The target was a Mrr domain-containing type IV restriction endonuclease from a Thermoprotei archaeon: MKNLVVDLVAQELLKRGLSVERSKSISGVSGVEHVFDVVGVKDGEVVLAVDCLEGLADQTSIVSLWLKLFDTEISKYVLVVAGEISSEAERMIEEFEIKVLSFSADDVDGFSRSFEELLEVL

The starting binder was a nanobody, numbered here sequentially along its chain: QVQLQESGGGLVQPGGSLRLSCAASGFIGSIGGMRWYRQAPGEEREFVAFIFSRFDITNYADSVKGRFTISRDNGKNTLYLQMNSLKPEDTAVYFCVAVRVSREFSWGQGTQVTVSS

Modelled complex:
Amino acid sequence: MKNLVVDLVAQELLKRGLSVERSKSISGVSGVEHVFDVVGVKDGEVVLAVDCLEGLADQTSIVSLWLKLFDTEISKYVLVVAGEISSEAERMIEEFEIKVLSFSADDVDGFSRSFEELLEVL
Amino acid sequence: QVQLQESGGGLVQPGGSLRLSCAASGFIGSIGGMRWYRQAPGEEREFVAFIFSRFDITNYADSVKGRFTISRDNGKNTLYLQMNSLKPEDTAVYFCVAVRVSREFSWGQGTQVTVSS
Repeated sequence: MKNLVVDLVAQELLKRGLSVERSKSISGVSGVEHVFDVVGVKDGEVVLAVDCLEGLADQTSIVSLWLKLFDTEISKYVLVVAGEISSEAERMIEEFEIKVLSFSADDVDGFSRSFEELLEVL
Repeated sequence: QVQLQESGGGLVQPGGSLRLSCAASGFIGSIGGMRWYRQAPGEEREFVAFIFSRFDITNYADSVKGRFTISRDNGKNTLYLQMNSLKPEDTAVYFCVAVRVSREFSWGQGTQVTVSS
């Protein structure tokens, strides 16, 4: 499921004229290396990063993501959840202002339209 | 808007210690973390340390690990940087930075640290 999400994200970024890199390691300001599942690159700069979580997105997952964003200074980010989001995680997503999309293998076209629409407002 | 004011800089001999303070005032809501940066003459600003406000998770640049400690006072909205075993290459203007959960940065004016034999 994650590979399908990554492929769909990459396809949409390519349509928008971005270069795509998968499993991209980015050094944080602390020197810690962080991996993003997909990044869009323009003129040698990462302009968007996307991760996919399979299963349950919980409080720990969201804290870890924010710390990654805090350390790497990535400004445009989307989390795709292929599964469930706990009530605690939902509150933290709103508190940390993280953009989130749900993915279901039963509605691939719906995901692709939602991702496209999200990119228009990022 | 958040206002940040650094203090505690000065002149110290190699091997000495200083403690920097950063007082935050004004609109401090939605601050997710705090950082120290430094800038030596003719160089770019360099990361020194951060603290993540919600869980007090800290991290440091390799060049200062084991010598510097970032901390905060929960009741006073004050960030600290304890600097021990100071070296001439630590000479710089040190900046306090507030980072909102939206990842917007607010910078202080800086405080000079000079390490000279």

The site was a largely helical, hydrophobic patch formed by the target's Val63, Trp66, Leu67, Leu69, Phe70 and Phe96, with acidic Glu73 and Glu95 alongside. All three of the nanobody's binding loops, or CDRs, reached the target, as did part of its framework. Every structure and every judgment about binding here was computed, not measured.

Let's begin in CDR2. For the F55L variant, predicted affinity held steady. The binder's Phe55 had rested against the target's Val63. Leucine could not be placed reliably, though the tie suggested that another sizeable hydrophobic side chain would serve. The starting design remained the current lead.

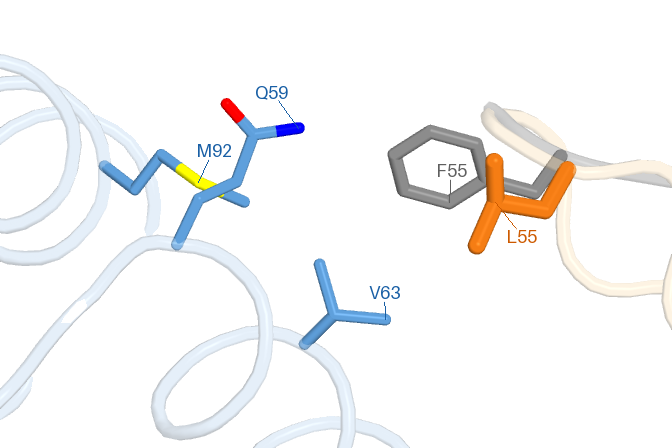
F55L near the target's Gln59, Val63 and Met92, with the old side chain gray, the new one orange and target residues blue. Here and below, any dashes link polar atoms that lie close in one sampled model; the text goes by what most predictions agree on, which may be fewer bonds.

The F55G variant, modelled with the target, was seemingly a weaker binder. Glycine left no side chain to cover the target's Val63, and it also tends to loosen a loop. Either effect could explain why it fared worse than leucine, but its pose was uncertain.

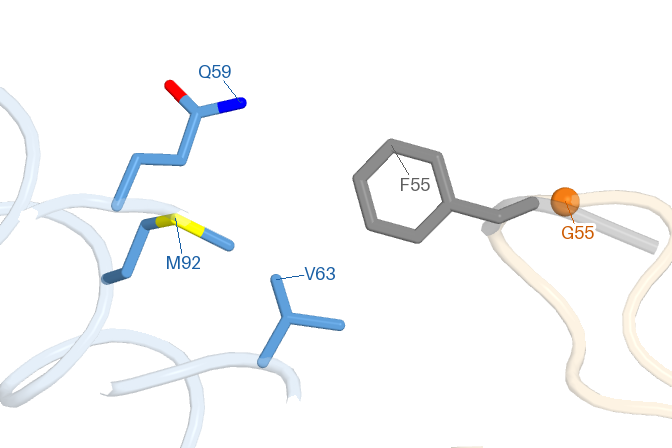
F55G laid onto the earlier design's pose, beside the target's Gln59, Val63 and Met92.

When I57L was modelled, the complex was destabilized. Ile57, also in CDR2, had lain against the target's Leu67. Leucine is the same size but branches farther from the backbone, so shape may have mattered, although there was no dependable structure to confirm it.

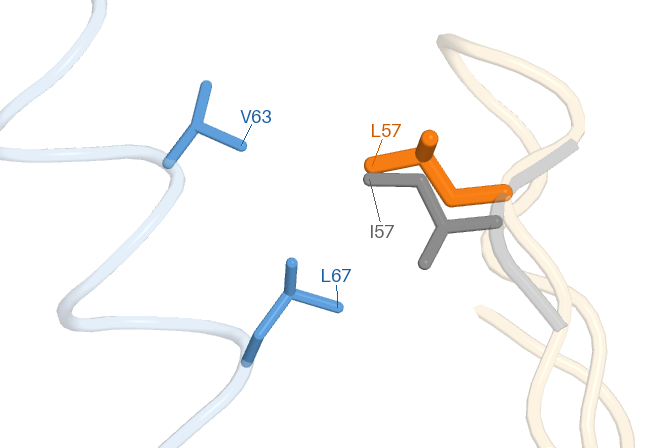
I57L beside the target's Val63 and Leu67.

With R54K in place, the binder appeared to match the current lead in predicted affinity. Arg54 in CDR2 had formed a salt bridge with the target's Glu95. Lysine kept that bridge and added packing against the target's Met92 and Phe96, to no evident benefit. Either positive side chain seemed adequate, and arginine stayed.

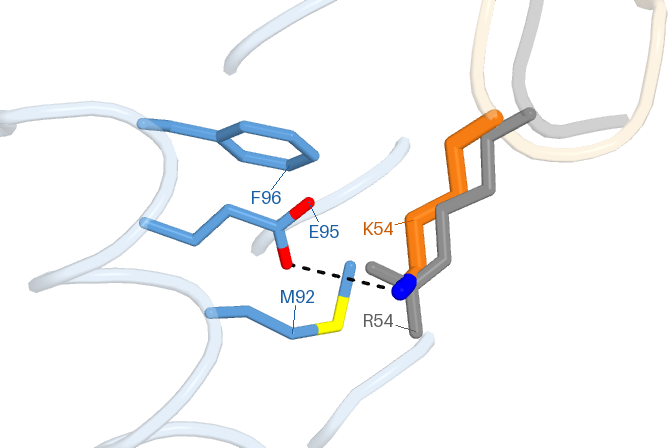
R54K with the target's Met92, Glu95 and Phe96.

Variant R35E brought a predicted loss in affinity. Arg35 in CDR1 had leaned on the target's Phe70, hydrogen-bonded to that residue's backbone and paired with the target's Glu73. The new pose was unresolved, but glutamate cannot donate that hydrogen bond and would probably repel Glu73.

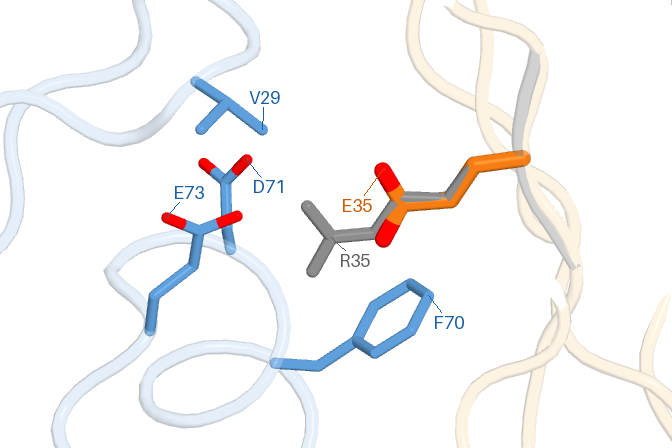
R35E laid onto the earlier design's pose, near the target's Phe70, Asp71 and Glu73.

For the V99R variant, computed affinity declined. Val99 in CDR3 had sat against the target's Phe70. Arginine found no convincing placement, perhaps because a long, charged side chain was a poor substitute at a compact hydrophobic contact.

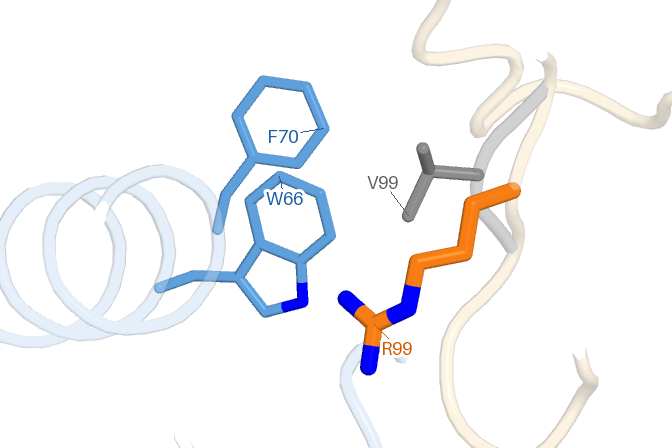
V99R overlaid on the earlier design's pose, with the target's Trp66 and Phe70.

The V101F variant emerged from modelling as a far stronger binder. Val101 in CDR3 had touched the target's Phe96 and made a backbone hydrogen bond to its Trp66. Phenylalanine gave up that bond but packed against the target's Trp66, Glu95 and Phe96, its ring plausibly filling space among the aromatics that valine could not reach. Nearby, the binder's Arg103 traded a hydrogen bond to the target's backbone at Ile74 for one at Glu97. This variant became the current lead.

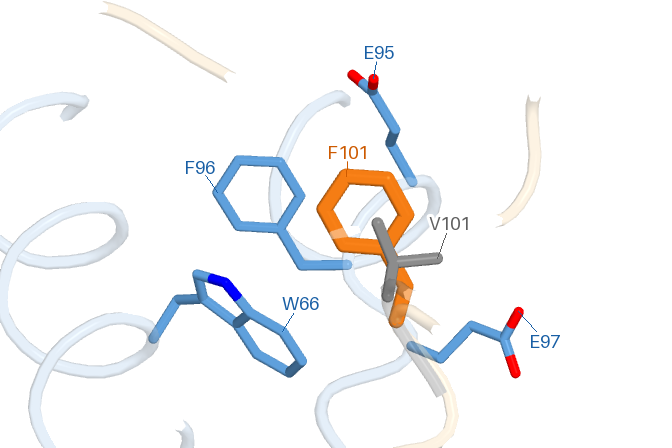
V101F among the target's Trp66, Glu95, Phe96 and Glu97.

When R54L was modelled on that background, the complex became less stable. The binder's Arg54 had bridged to the target's Glu95 and touched its Phe96, whereas leucine met the target's Val63. Other contacts shifted both ways: the binder's Phe101, for instance, regained the backbone bond to Trp66 but lost touch with Glu95. Since lysine had been tolerated, the missing charge was the likely cost.

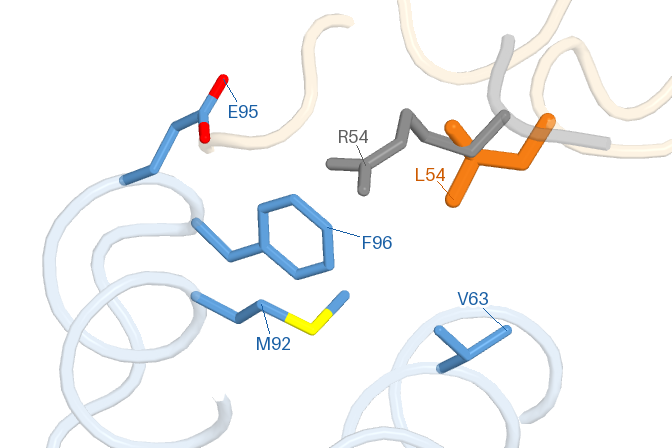
R54L with the target's Val63, Met92, Glu95 and Phe96.

With G33A in place, the nanobody was predicted to outbind the current lead. Gly33 in CDR1 had only grazed the target's Phe70, while alanine packed against both Trp66 and Phe70, apparently filling a small gap with its methyl group. The binder's Phe52 also reached the target's Val63, and its Phe101 gained the backbone bond to Trp66, although its Arg35, Phe55 and Asn59 each lost some packing. The current lead now carried G33A and V101F.

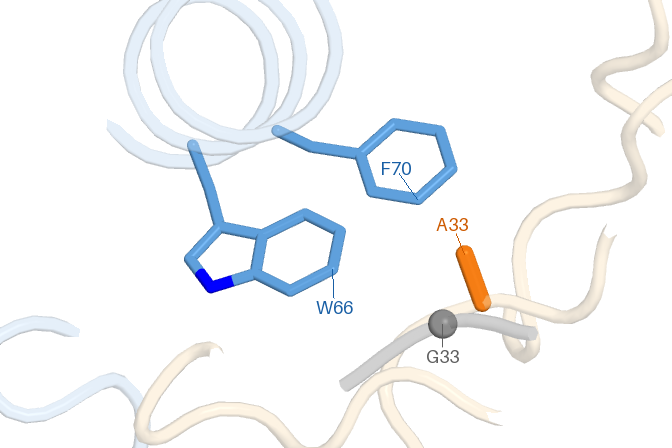
G33A beside the target's Trp66 and Phe70.

Variant R35N showed a large loss in computed affinity. No reliable pose emerged, but asparagine is neutral and probably too short to reproduce arginine's hold on the target's Phe70 and Glu73. Taken with R35E, this suggested that the binder needed arginine's own interactions, and that merely avoiding a negative charge was not enough.

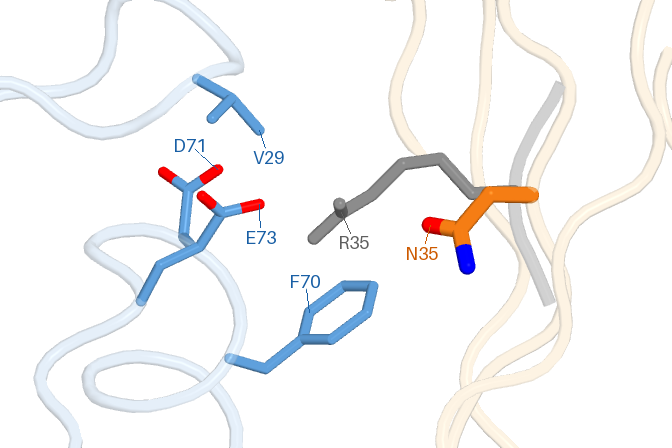
R35N laid onto the earlier design's pose, near the target's Phe70, Asp71 and Glu73.

For the F101V variant, predicted affinity fell sharply. This reversal removed the ring that had lain against the target's Trp66 and Phe96, and left the pose in doubt. The binder's Ala33 evidently could not make up for it.

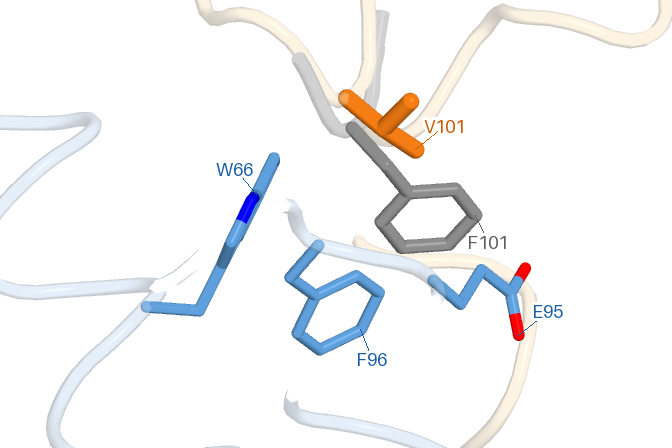
F101V with the target's Trp66, Glu95 and Phe96.

The F105L variant, as modelled, seemed no different as a binder. Phe105 in CDR3 had packed against the target's Glu73, which leucine only brushed, while the binder's Arg103 recovered its hydrogen bond to the backbone of the target's Ile74. Either the ring contributed little or the new bond offset its loss. The change was not kept.

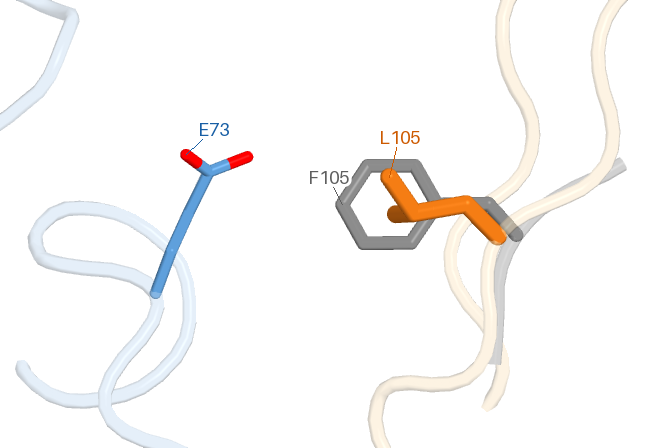
F105L beside the target's Glu73.

When R54N was modelled, the complex was greatly destabilized. The salt bridge to the target's Glu95 vanished, and asparagine made no lasting contact in its place. In the same loop, Phe52 lost the target's Phe96 and Ile57 lost its Leu67, and new contacts from CDR3 did not compensate. Again, a long, positive side chain seemed to be what suited position 54.

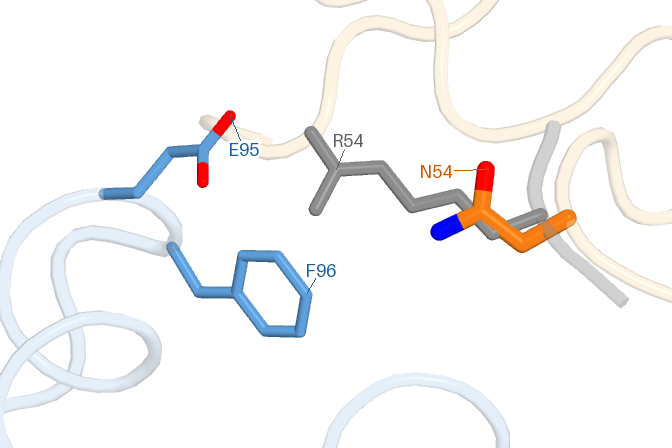
R54N near the target's Glu95 and Phe96.

With F101L in place, the binder was predicted to fall far short of the current lead. Yet leucine kept the backbone bond to the target's Trp66, still packed against Trp66 and Phe96, and added Glu95. Elsewhere, the binder's Phe105 lost the target's Glu73, while its Phe55 and Arg103 gained contacts. These shifts did not explain so large a drop; perhaps a flat ring fitted the target's aromatics as neither leucine nor valine could.

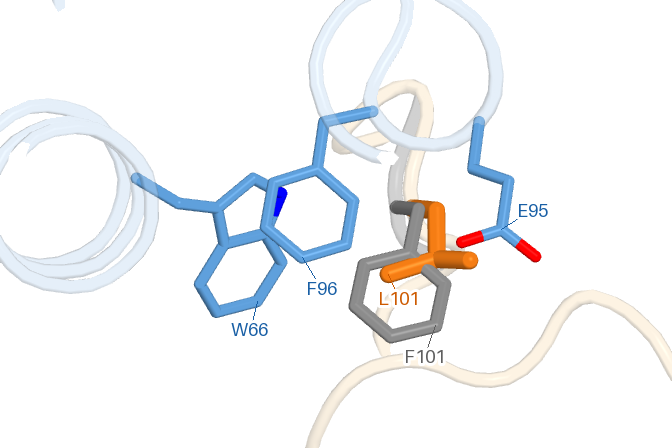
F101L among the target's Trp66, Glu95 and Phe96.

Variant G32F gave a large predicted loss in affinity. Gly32 in CDR1 had made only glancing contact with the target's Trp66, and phenylalanine could not be positioned with confidence. There may have been no room for a ring, or the loop may have needed glycine's backbone freedom.

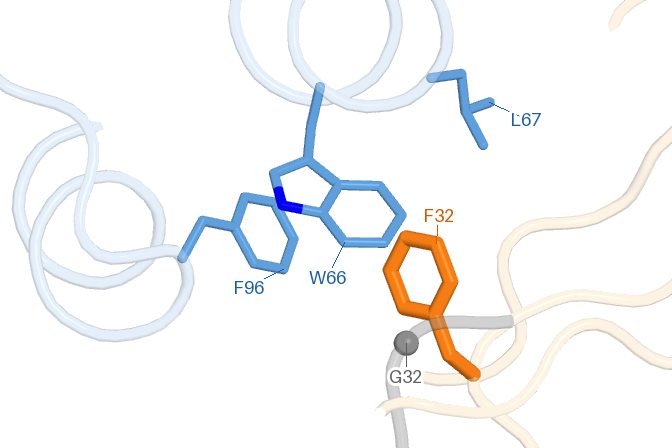
G32F near the target's Trp66, Leu67 and Phe96.

For the E104R variant, computed affinity was about unchanged. Neither glutamate nor arginine at this CDR3 position engaged the target consistently, which probably explained why reversing the charge mattered so little, even at a site with acidic residues. Glutamate stayed.

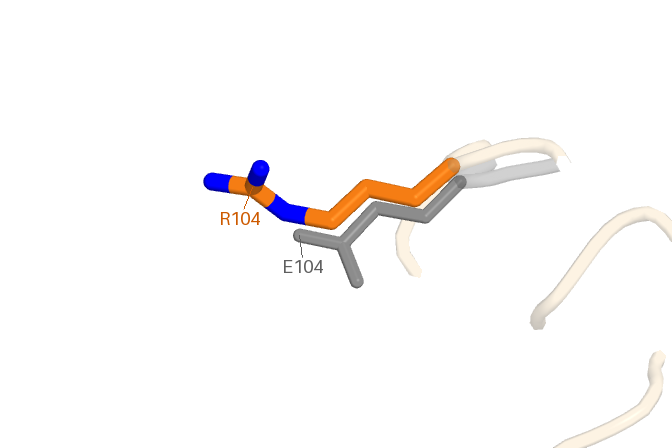
E104R, with no target residue close enough to be drawn.

The F52V variant, modelled in the complex, looked a far weaker binder. Phe52 in CDR2 had spanned the target's Val63, Trp66, Leu67 and Phe96, whereas valine reached only Trp66. A new contact between the binder's Ser102 and the target's Glu97 did not rescue it. Covering this broad patch apparently took size as well as hydrophobicity.

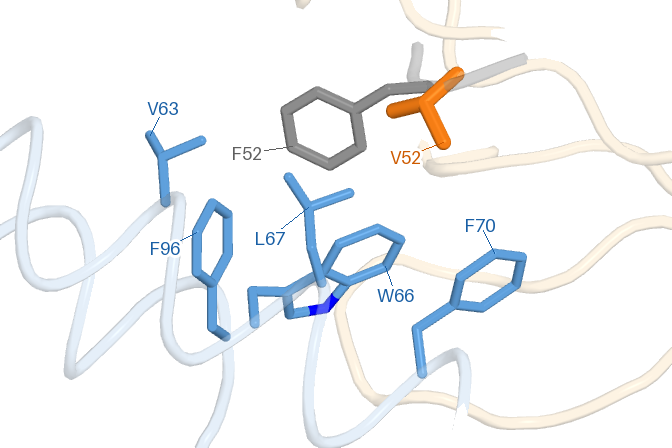
F52V with the target's Val63, Trp66, Leu67, Phe70 and Phe96.

When V99R was modelled again, now alongside G33A and V101F, the complex was strongly destabilized. In the current lead, Val99 rested against both Trp66 and Phe70 of the target. Arginine once more had no trustworthy pose, consistent with a snug hydrophobic spot that could not accommodate its length or charge.

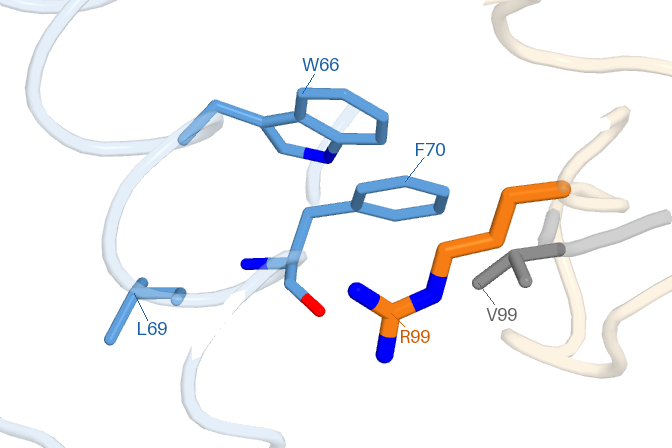
V99R near the target's Trp66, Leu69 and Phe70.

With A33F in place, the nanobody was expected to bind far more weakly than the current lead. Its Ala33 had nestled against the target's Trp66 and Phe70. The ring's placement was uncertain, but with alanine beating both glycine and phenylalanine, the likeliest reading was a gap with room for a methyl group and too little for a ring.

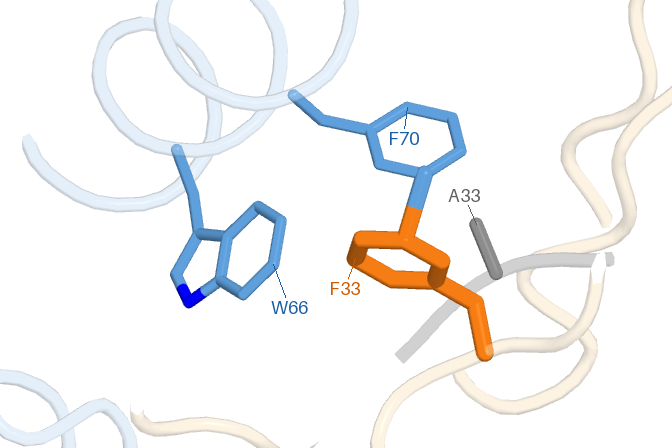
A33F beside the target's Trp66 and Phe70.

The best design overall therefore carried G33A and V101F. It was predicted to bind far better than the start, with moderate confidence in its modelled interface. Its sequence was: QVQLQESGGGLVQPGGSLRLSCAASGFIGSIGAMRWYRQAPGEEREFVAFIFSRFDITNYADSVKGRFTISRDNGKNTLYLQMNSLKPEDTAVYFCVAVRFSREFSWGQGTQVTVSS

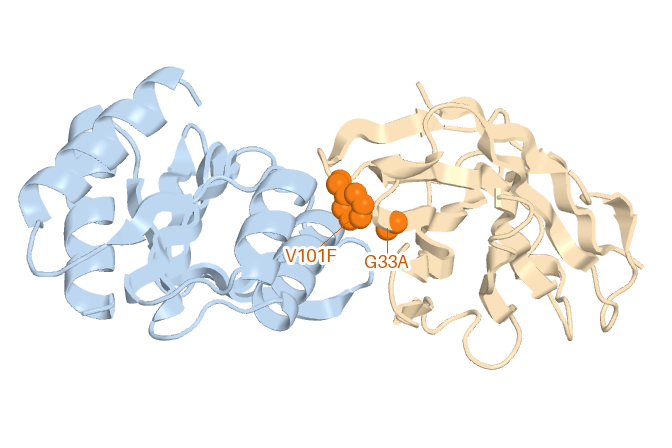
The whole final complex, with the target pale blue, the binder pale orange and the side chains from G33A and V101F as orange spheres.

So what did this target want from a binder? The predictions favored closely fitted hydrophobic cover for its Trp66, Phe70 and Phe96: aromatic rings at binder positions 52 and 101, a small alanine at 33 and a compact valine at 99, with isoleucine at 57 against the target's Leu67. They also favored positive partners for its acids, with the binder's Arg35 facing Glu73 and arginine or lysine at 54 facing Glu95. The binder's Tyr37, Phe47, Phe50 and Arg103 made contacts too but were never varied, while positions 55 and 105 accepted leucine and 104 accepted a charge reversal. The things to avoid, by these predictions, were giving up either salt bridge, shrinking the rings at 52 or 101, stripping 55 to glycine, and putting bulky side chains at 32, 33 or 99.